Q: The target is an RNase H type-1 domain-containing protein from Cannabis sativa.

Target sequence: MVGANQNKDEQWSKLEGNKIKVNVDGAIFQSNGSYGIGVVARDRNGQLIEAFTALRVGNVQPAIVESFGVKEALSWIKGKNWSNVVIETDSIVSVQAISSSVFMPSVFSMLISDCKRLLNCLVDVSVSLVSRSANKTGHCLACGSCYWSNRIFNLSNVPSVIHPSIMADLAIIS

Starting minibinder: QRSDFREKIRAFSALFELFVKASGNPGGNPAITDYLLDALDRMQDDIQDDLLDDEEYDRFRRRRRR

Structure prediction before any mutation:
Amino acid sequence: MVGANQNKDEQWSKLEGNKIKVNVDGAIFQSNGSYGIGVVARDRNGQLIEAFTALRVGNVQPAIVESFGVKEALSWIKGKNWSNVVIETDSIVSVQAISSSVFMPSVFSMLISDCKRLLNCLVDVSVSLVSRSANKTGHCLACGSCYWSNRIFNLSNVPSVIHPSIMADLAIIS
Amino acid sequence: QRSDFREKIRAFSALFELFVKASGNPGGNPAITDYLLDALDRMQDDIQDDLLDDEEYDRFRRRRRR
Repeated sequence: MVGANQNKDEQWSKLEGNKIKVNVDGAIFQSNGSYGIGVVARDRNGQLIEAFTALRVGNVQPAIVESFGVKEALSWIKGKNWSNVVIETDSIVSVQAISSSVFMPSVFSMLISDCKRLLNCLVDVSVSLVSRSANKTGHCLACGSCYWSNRIFNLSNVPSVIHPSIMADLAIIS
Repeated sequence: QRSDFREKIRAFSALFELFVKASGNPGGNPAITDYLLDALDRMQDDIQDDLLDDEEYDRFRRRRRR
């Protein structure tokens, strides 16, 4: 119940909301010539299911890092066989591109094409735009990816650095 | 404020359409598409900064605003 959201007068409102929320963000580590992403999945109660970070070598534009993050989140969801998932990103460019006819052969366009292909083979999975303040946990993970490299987290080993953002997200539910 | 936000969204959409058109040009100059993508990145930062209490985000993402 973030913000003043009210139900819609639709039959869909009789079902529970999305069961899994995935937040994704990217970070550029320009001095290291690398970039990273953070991805976190939480259940409808805000409890951590799993998270991961990934680190890659290269100097790329922010839009490439962000669309790479969305593509990697989608690949992860597919590998988990999850359905009923909302991927949240604060990347307006990524969300707009996924909804558009971008198909030129470029790194960005290839990432967007991958996102579209993955979405087409997944059940009840969508990508949604959120504000940066609603994506803090994804951002914290992305920023830490230069320390963790390629790593998977669960409840037993979640980095303490993301605990304040998880707690802040839980407090908004009032 | 809300009218400024919607105007920024419309400007972003228009610039994005130019990016899509330039990206679809088989003889196109990659420098132009790179420039447009950089411009889109800067514009989305501006839009997102309007939506946020920005202190925490500036710490994590980018240098300050001037």

A: Every structure and every effect on binding described here comes from computation, not experiment.

Q: The first candidate makes two binder mutations, Phe16→Leu and Gln48→Tyr. Phe16 rests against the target's Gln96, Ala97 and Val102, while Gln48 hydrogen-bonds to the target backbone at Asp90, Val130 and Arg132. What happens?

A: The pair is predicted to be severely damaging, so the starting design remains the reference. No reliable binding arrangement emerges. Leucine offers less surface and tyrosine cannot reproduce an amide's hydrogen bonds, so either could be responsible.

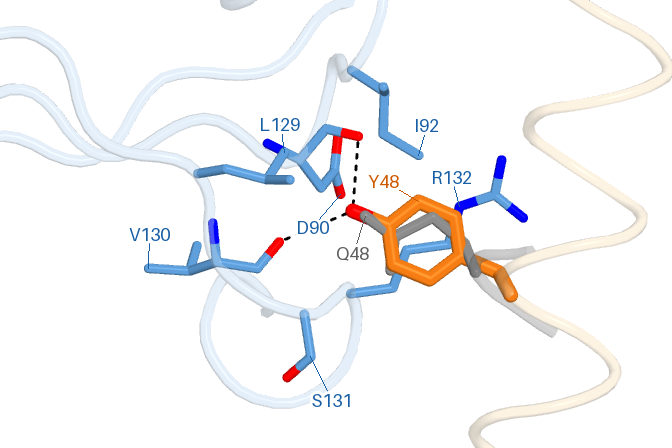
Gln48→Tyr near the target's Asp90, Val130 and Arg132, with the old side chain gray, the new one orange and target residues blue. The close-ups each come from a single predicted structure, whose polar contacts are dashed; some don't hold up in repeat predictions, and the text doesn't count them.

Q: What about Gly24→Asn with Tyr57→Phe? Gly24, in the first helix, grazes the target's Met104; Tyr57, in the third, has no consistent contact.

A: This candidate comes out ahead in the prediction and becomes the reference. The binder shifts, and Asn24 lies against the target's Phe103, hydrogen-bonding to its backbone and that of Ser101. Phe57 makes no lasting contact yet. An amide suits exposed loop backbone and may explain the gain, though neither mutation is isolated.

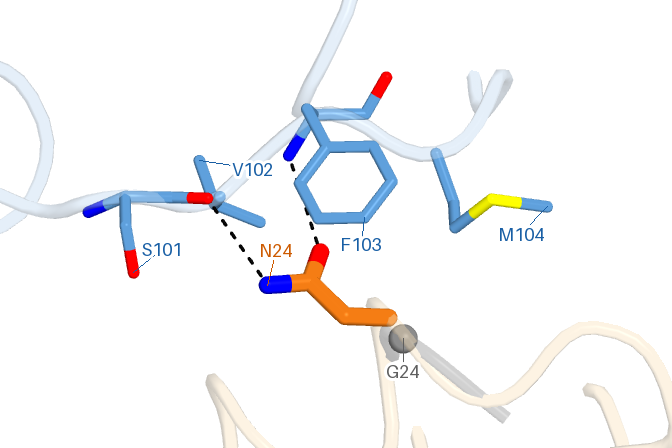
Gln-free view of Gly24→Asn beside target residues Ser101 to Met104.

Q: Suppose Asn24→Arg replaces that amide, alongside Gln44→Glu. Gln44, in the second helix, touches the target's Ile92 and Val93 and bonds to their backbone.

A: The candidate scores below the reference. The binder moves, Arg24 loses the bond to the target's Phe103, and Gln48 loses its bond to Val130. Glu44 keeps its backbone bonds, but its charge may sit poorly near the target's acidic Glu66 and Asp90.

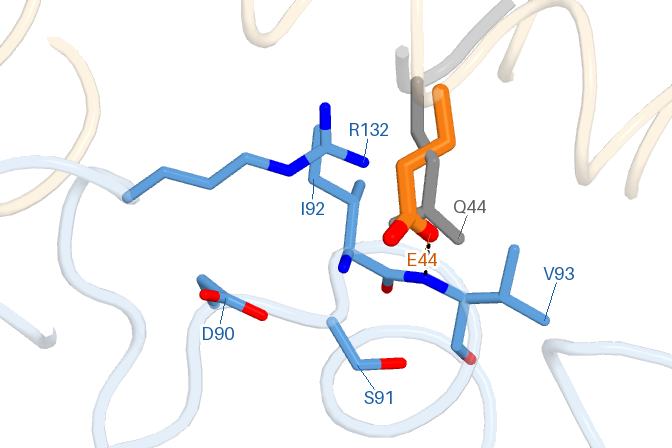
Gln44→Glu with the target's Ser91, Ile92 and Val93.

Q: How do Phe19→Ile and Phe57→Leu fare? Phe19 meets the target's Phe108, while Phe57 has no regular partner.

A: They underperform in silico. Neither new side chain holds a contact, and the repositioned binder loses Asn24's backbone bonds. Isoleucine may be too short to replace the contact between aromatic rings.

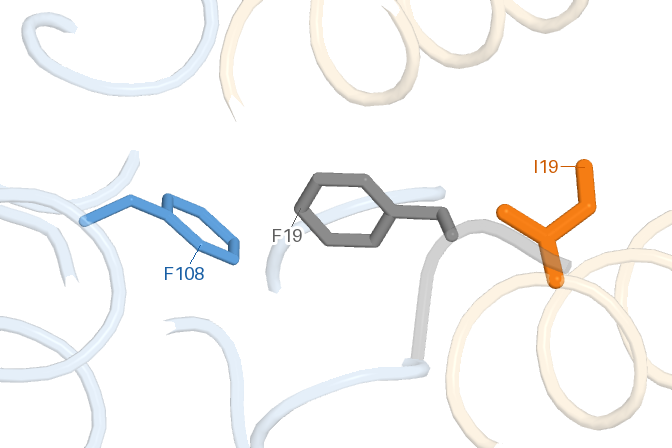
Phe19→Ile beside the target's Phe108.

Q: Neither Leu18, in the first helix, nor Arg64, in the third, consistently touches the target. What do Leu18→Arg and Arg64→Leu do?

A: The combination is predicted to be advantageous and is the new reference. Leu64 settles against the target's Val95 and Gln96, and the binder's Phe60 and Arg61 reach the target's Ile92 and Leu129. A nonpolar side chain plausibly helps the third helix lie down, although Arg18, still without contacts, could contribute.

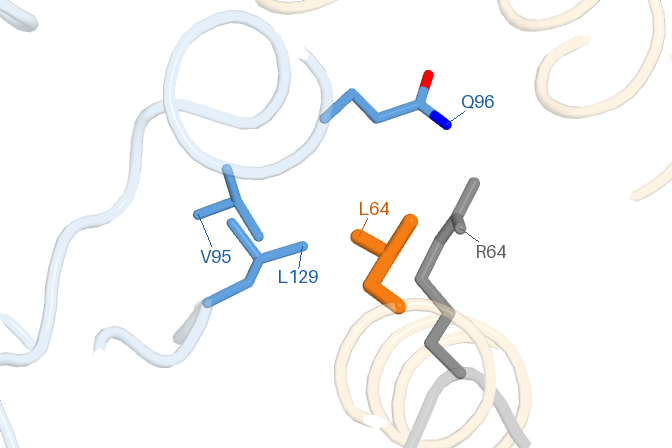
Arg64→Leu among the target's Val95, Gln96 and Leu129.

Q: Ser13, in the first helix, also lacks a stable contact. How does Ser13→Leu do alone?

A: It falls far behind in the prediction, with no dependable placement on the target. Position 13 lies near the target's Gln96, so leucine may crowd the interface.

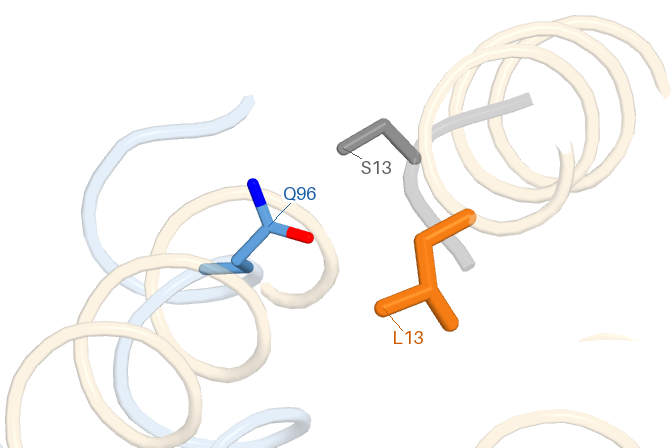
Ser13→Leu near the target's Gln96.

Q: And Phe12→Leu? Its ring covers the target's Ile92, Val93 and Gln96.

A: That scores far below the reference. Of those partners, Leu12 retains only Ile92. This largely hydrophobic patch appears to need the broader ring.

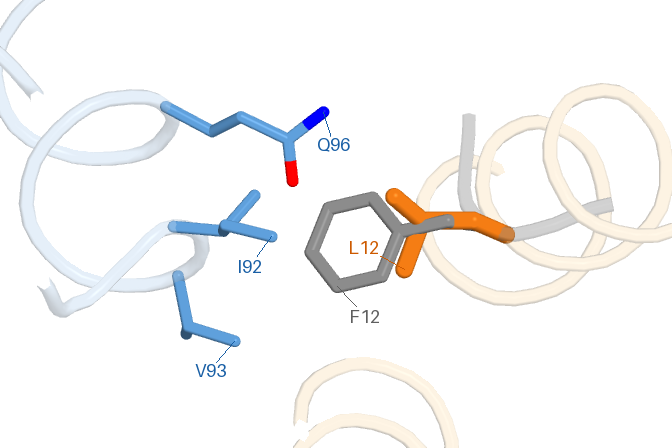
Phe12→Leu against the target's Ile92, Val93 and Gln96.

Q: Ser13→Leu now comes with Gln48→Ser. Ser13 has no firm partner; Gln48 makes its backbone bonds and leans on the target's Ser131 and Arg132.

A: The prediction is heavily damaging, and no credible complex forms. Leu13 alone already does this, so the candidate reveals little about Ser48.

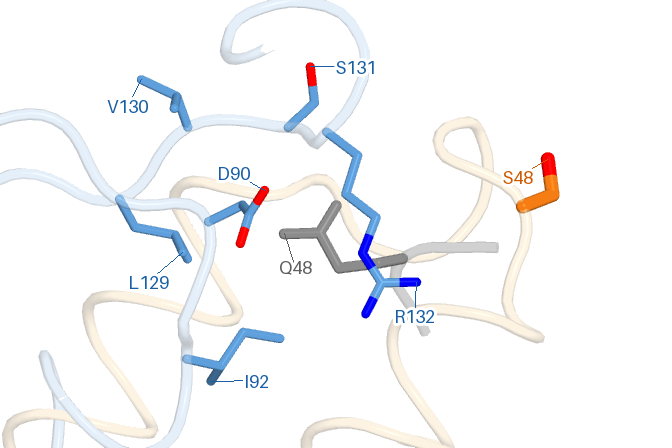
Gln48→Ser near the target's Asp90, Val130 and Arg132.

Q: What of Pro26→Leu with Phe57→Trp? Pro26, in a loop, brushes the target's Met104, and Phe57 by now rests on the target's Leu129, Val130 and Ser131.

A: The candidate underperforms badly in silico. The binder shifts, neither new residue keeps a contact, and Phe19 leaves the target's Phe108. Tryptophan may be too bulky, or removing proline may loosen the loop.

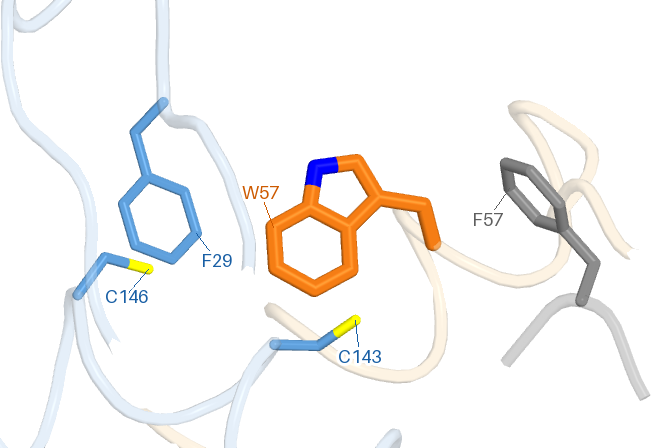
Phe57→Trp with the target's Phe29, Cys143 and Cys146.

Q: Take Gln48→Lys with Leu64→Arg, replacing the backbone-bonding amide and the leucine against the target's Val95 and Gln96.

A: This comes out behind the reference. Lys48 forms salt bridges with the target's Glu66 and Asp90, but loses the Val130 and Arg132 backbone bonds and approaches Arg132's positive charge. Arg64 touches Leu129 in place of the leucine's partners. The salt bridges apparently cannot offset the combined losses.

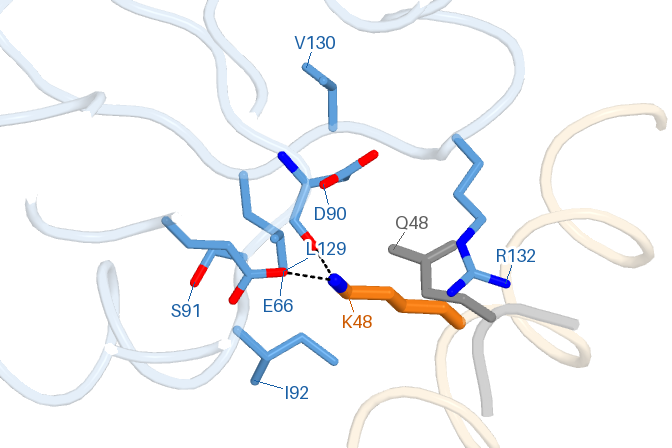
Gln48→Lys among the target's Glu66, Asp90 and Arg132.

Q: How about Pro26→Tyr and Gln48→Val, changing the proline near the target's Met104 and that same glutamine?

A: They score well below the reference, by a large margin. The binder moves and Tyr26 finds no partner. Val48 touches the target's Ile92 and Arg132, but its side chain cannot hydrogen-bond, which is probably part of the cost.

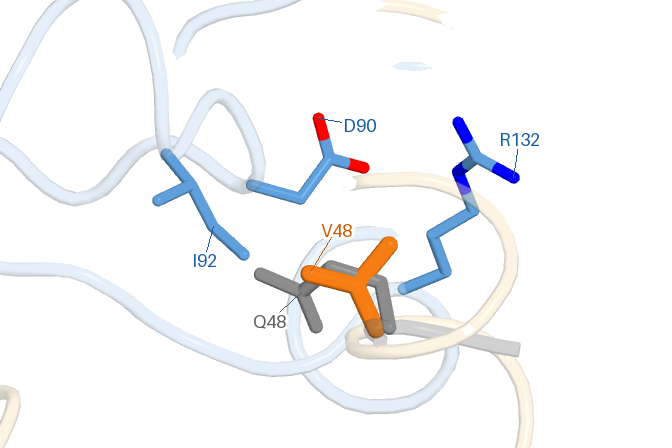
Gln48→Val beside the target's Asp90, Ile92 and Arg132.

Q: Ile9, in the first helix, has no persistent target contact. What does Ile9→Ala do?

A: It outperforms the reference in silico and takes its place. Ala9 touches nothing on the target, and some contacts elsewhere disappear, including Leu64's with the target's Val95. The contacts do not explain this gain.

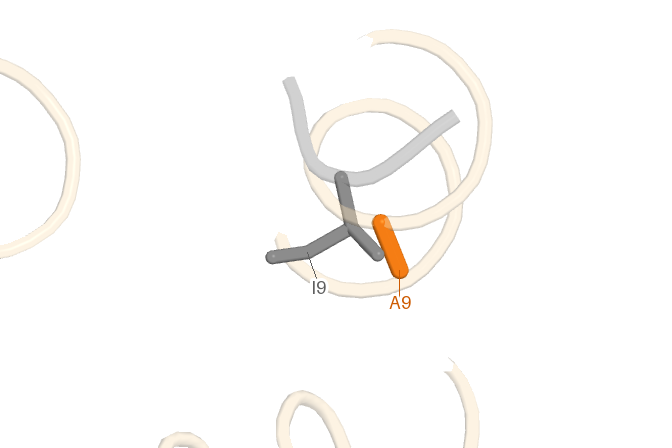
Ile9→Ala, with no target residue close enough to draw.

Q: What if Gln48→Ser alone replaces the amide bonded to the target's Asp90, Val130 and Arg132?

A: It is predicted to be very damaging, leaving no trustworthy arrangement. This isolates position 48: serine is polar, but probably too short to bridge those backbone groups.

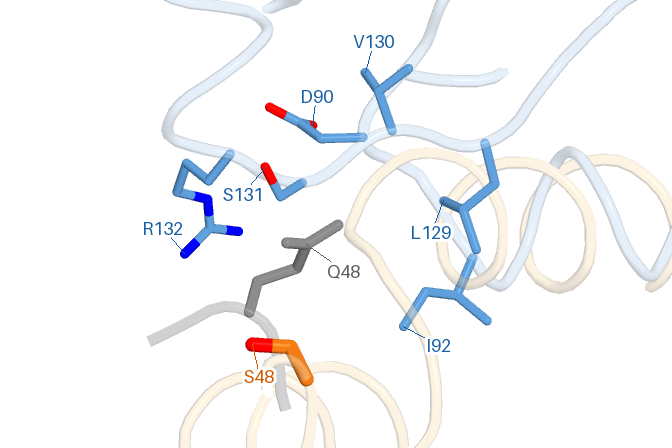
Gln48→Ser with the target's Asp90, Val130 and Arg132.

Q: Consider Asn25→Asp with Arg42→Lys. The loop residue Asn25 skims the target's Met104, and Arg42, in the second helix, has no regular contact.

A: These are predicted to be tolerated, scoring about level, and the reference stays. Asp25 still skims Met104 and Lys42 remains free, though Gln44 loses a bond to the target's Glu66. Both positions seem peripheral.

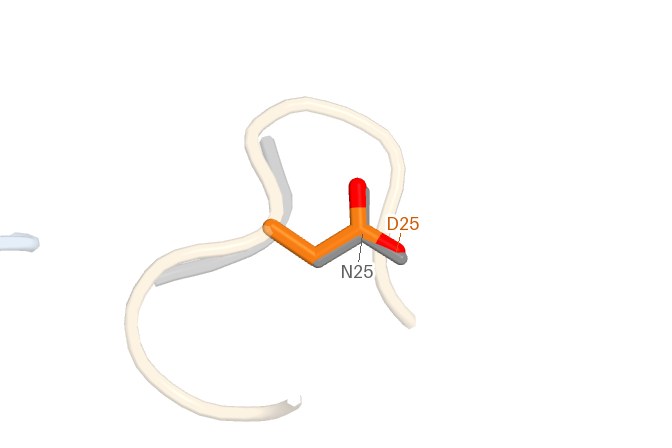
Asn25→Asp, with no target residue within drawing range.

Q: And Ile32→Val with Glu55→Asp, in the second and third helices, where neither residue engages the target?

A: The prediction is essentially unchanged, as is the reference. Both replacements stay clear of the target and preserve their chemistry, which likely explains why.

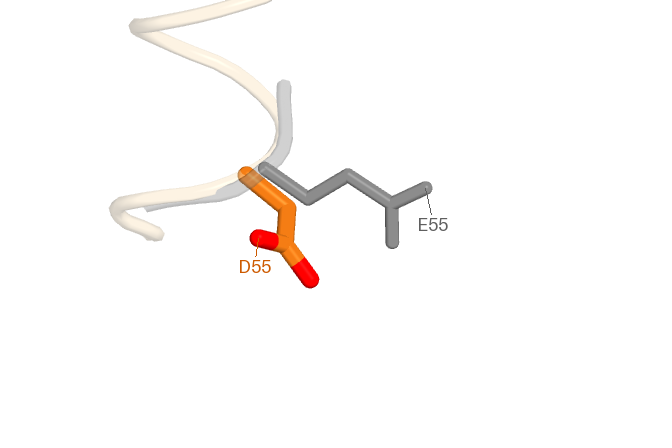
Glu55→Asp, with no target residue nearby to show.

Q: What happens when Asn25→Asp, at the fringe by the target's Met104, joins Gln48→Ser at the backbone-bonding position?

A: The candidate comes out far behind in the prediction. Neither residue holds a contact, and Asn24 loses its bond to the target's Ser101. Ser48 is the likely cause, since it is damaging alone and Asp25 is tolerated in another pairing.

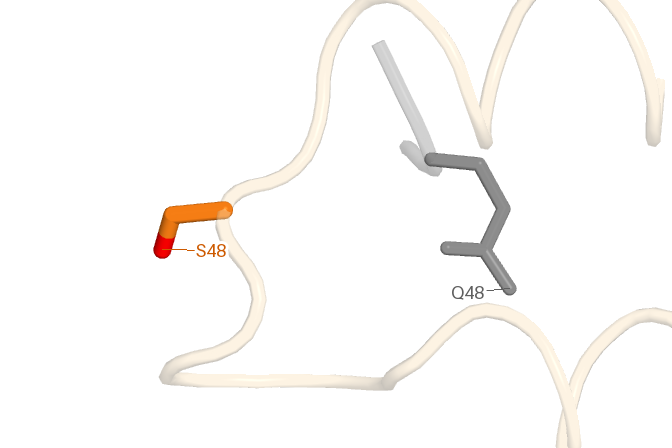
Gln48→Ser, with no target residue near enough to appear.

Q: How does Phe57→Lys fare, replacing the ring against the target's Leu129, Val130 and Ser131?

A: It underperforms sharply in silico. Lys57 makes no lasting contact, Phe60 leaves the target's Ile92, and Arg61 loses a backbone bond to Leu129. The ring seems to help seat the third helix in a way a flexible, charged chain cannot.

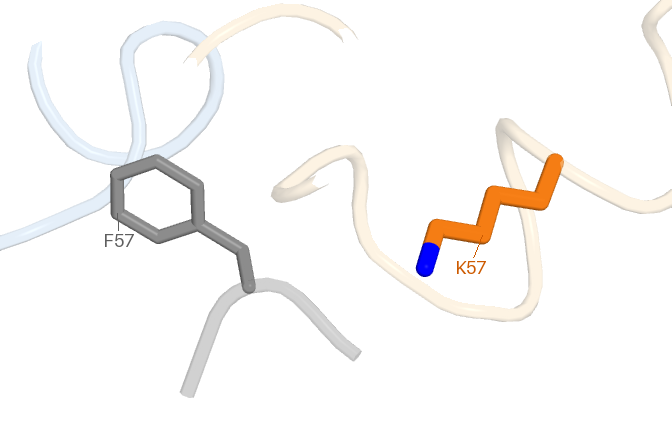
Phe57→Lys, with no target residue close enough to show.

Q: Which design is best overall?

A: The one carrying Ile9→Ala, Leu18→Arg, Gly24→Asn, Tyr57→Phe and Arg64→Leu. It scores far above the start, with a confidently predicted interface.

Final sequence: QRSDFREKARAFSALFERFVKASNNPGGNPAITDYLLDALDRMQDDIQDDLLDDEEFDRFRRRLRR

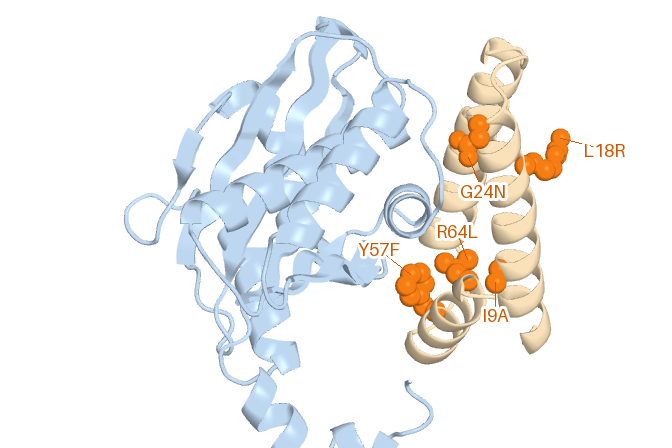
The final complex, with the target pale blue, the binder pale orange and side chains that differ from the start as orange spheres.

Q: What does this target want from a binder?

A: The predictions favor phenylalanine at binder position 12, over the target's Ile92 and Val93, and at 57, against Leu129 to Ser131. They also favor Gln48, whose long amide bridges the target backbone at Asp90, Val130 and Arg132.

Evidence from paired mutations supports the binder's Phe16, Phe19 and Leu64 for nonpolar contact, and Asn24 and Gln44 for backbone hydrogen bonds. The binder's Asp45 and Asp49 form modelled salt bridges with the target's Arg132, but are never varied.

The predictions also favor small residues at binder positions 9 and 13. They argue against shrinking Phe12, putting lysine at 57, or trading away Gln48, while conservative changes away from the interface appear to matter little.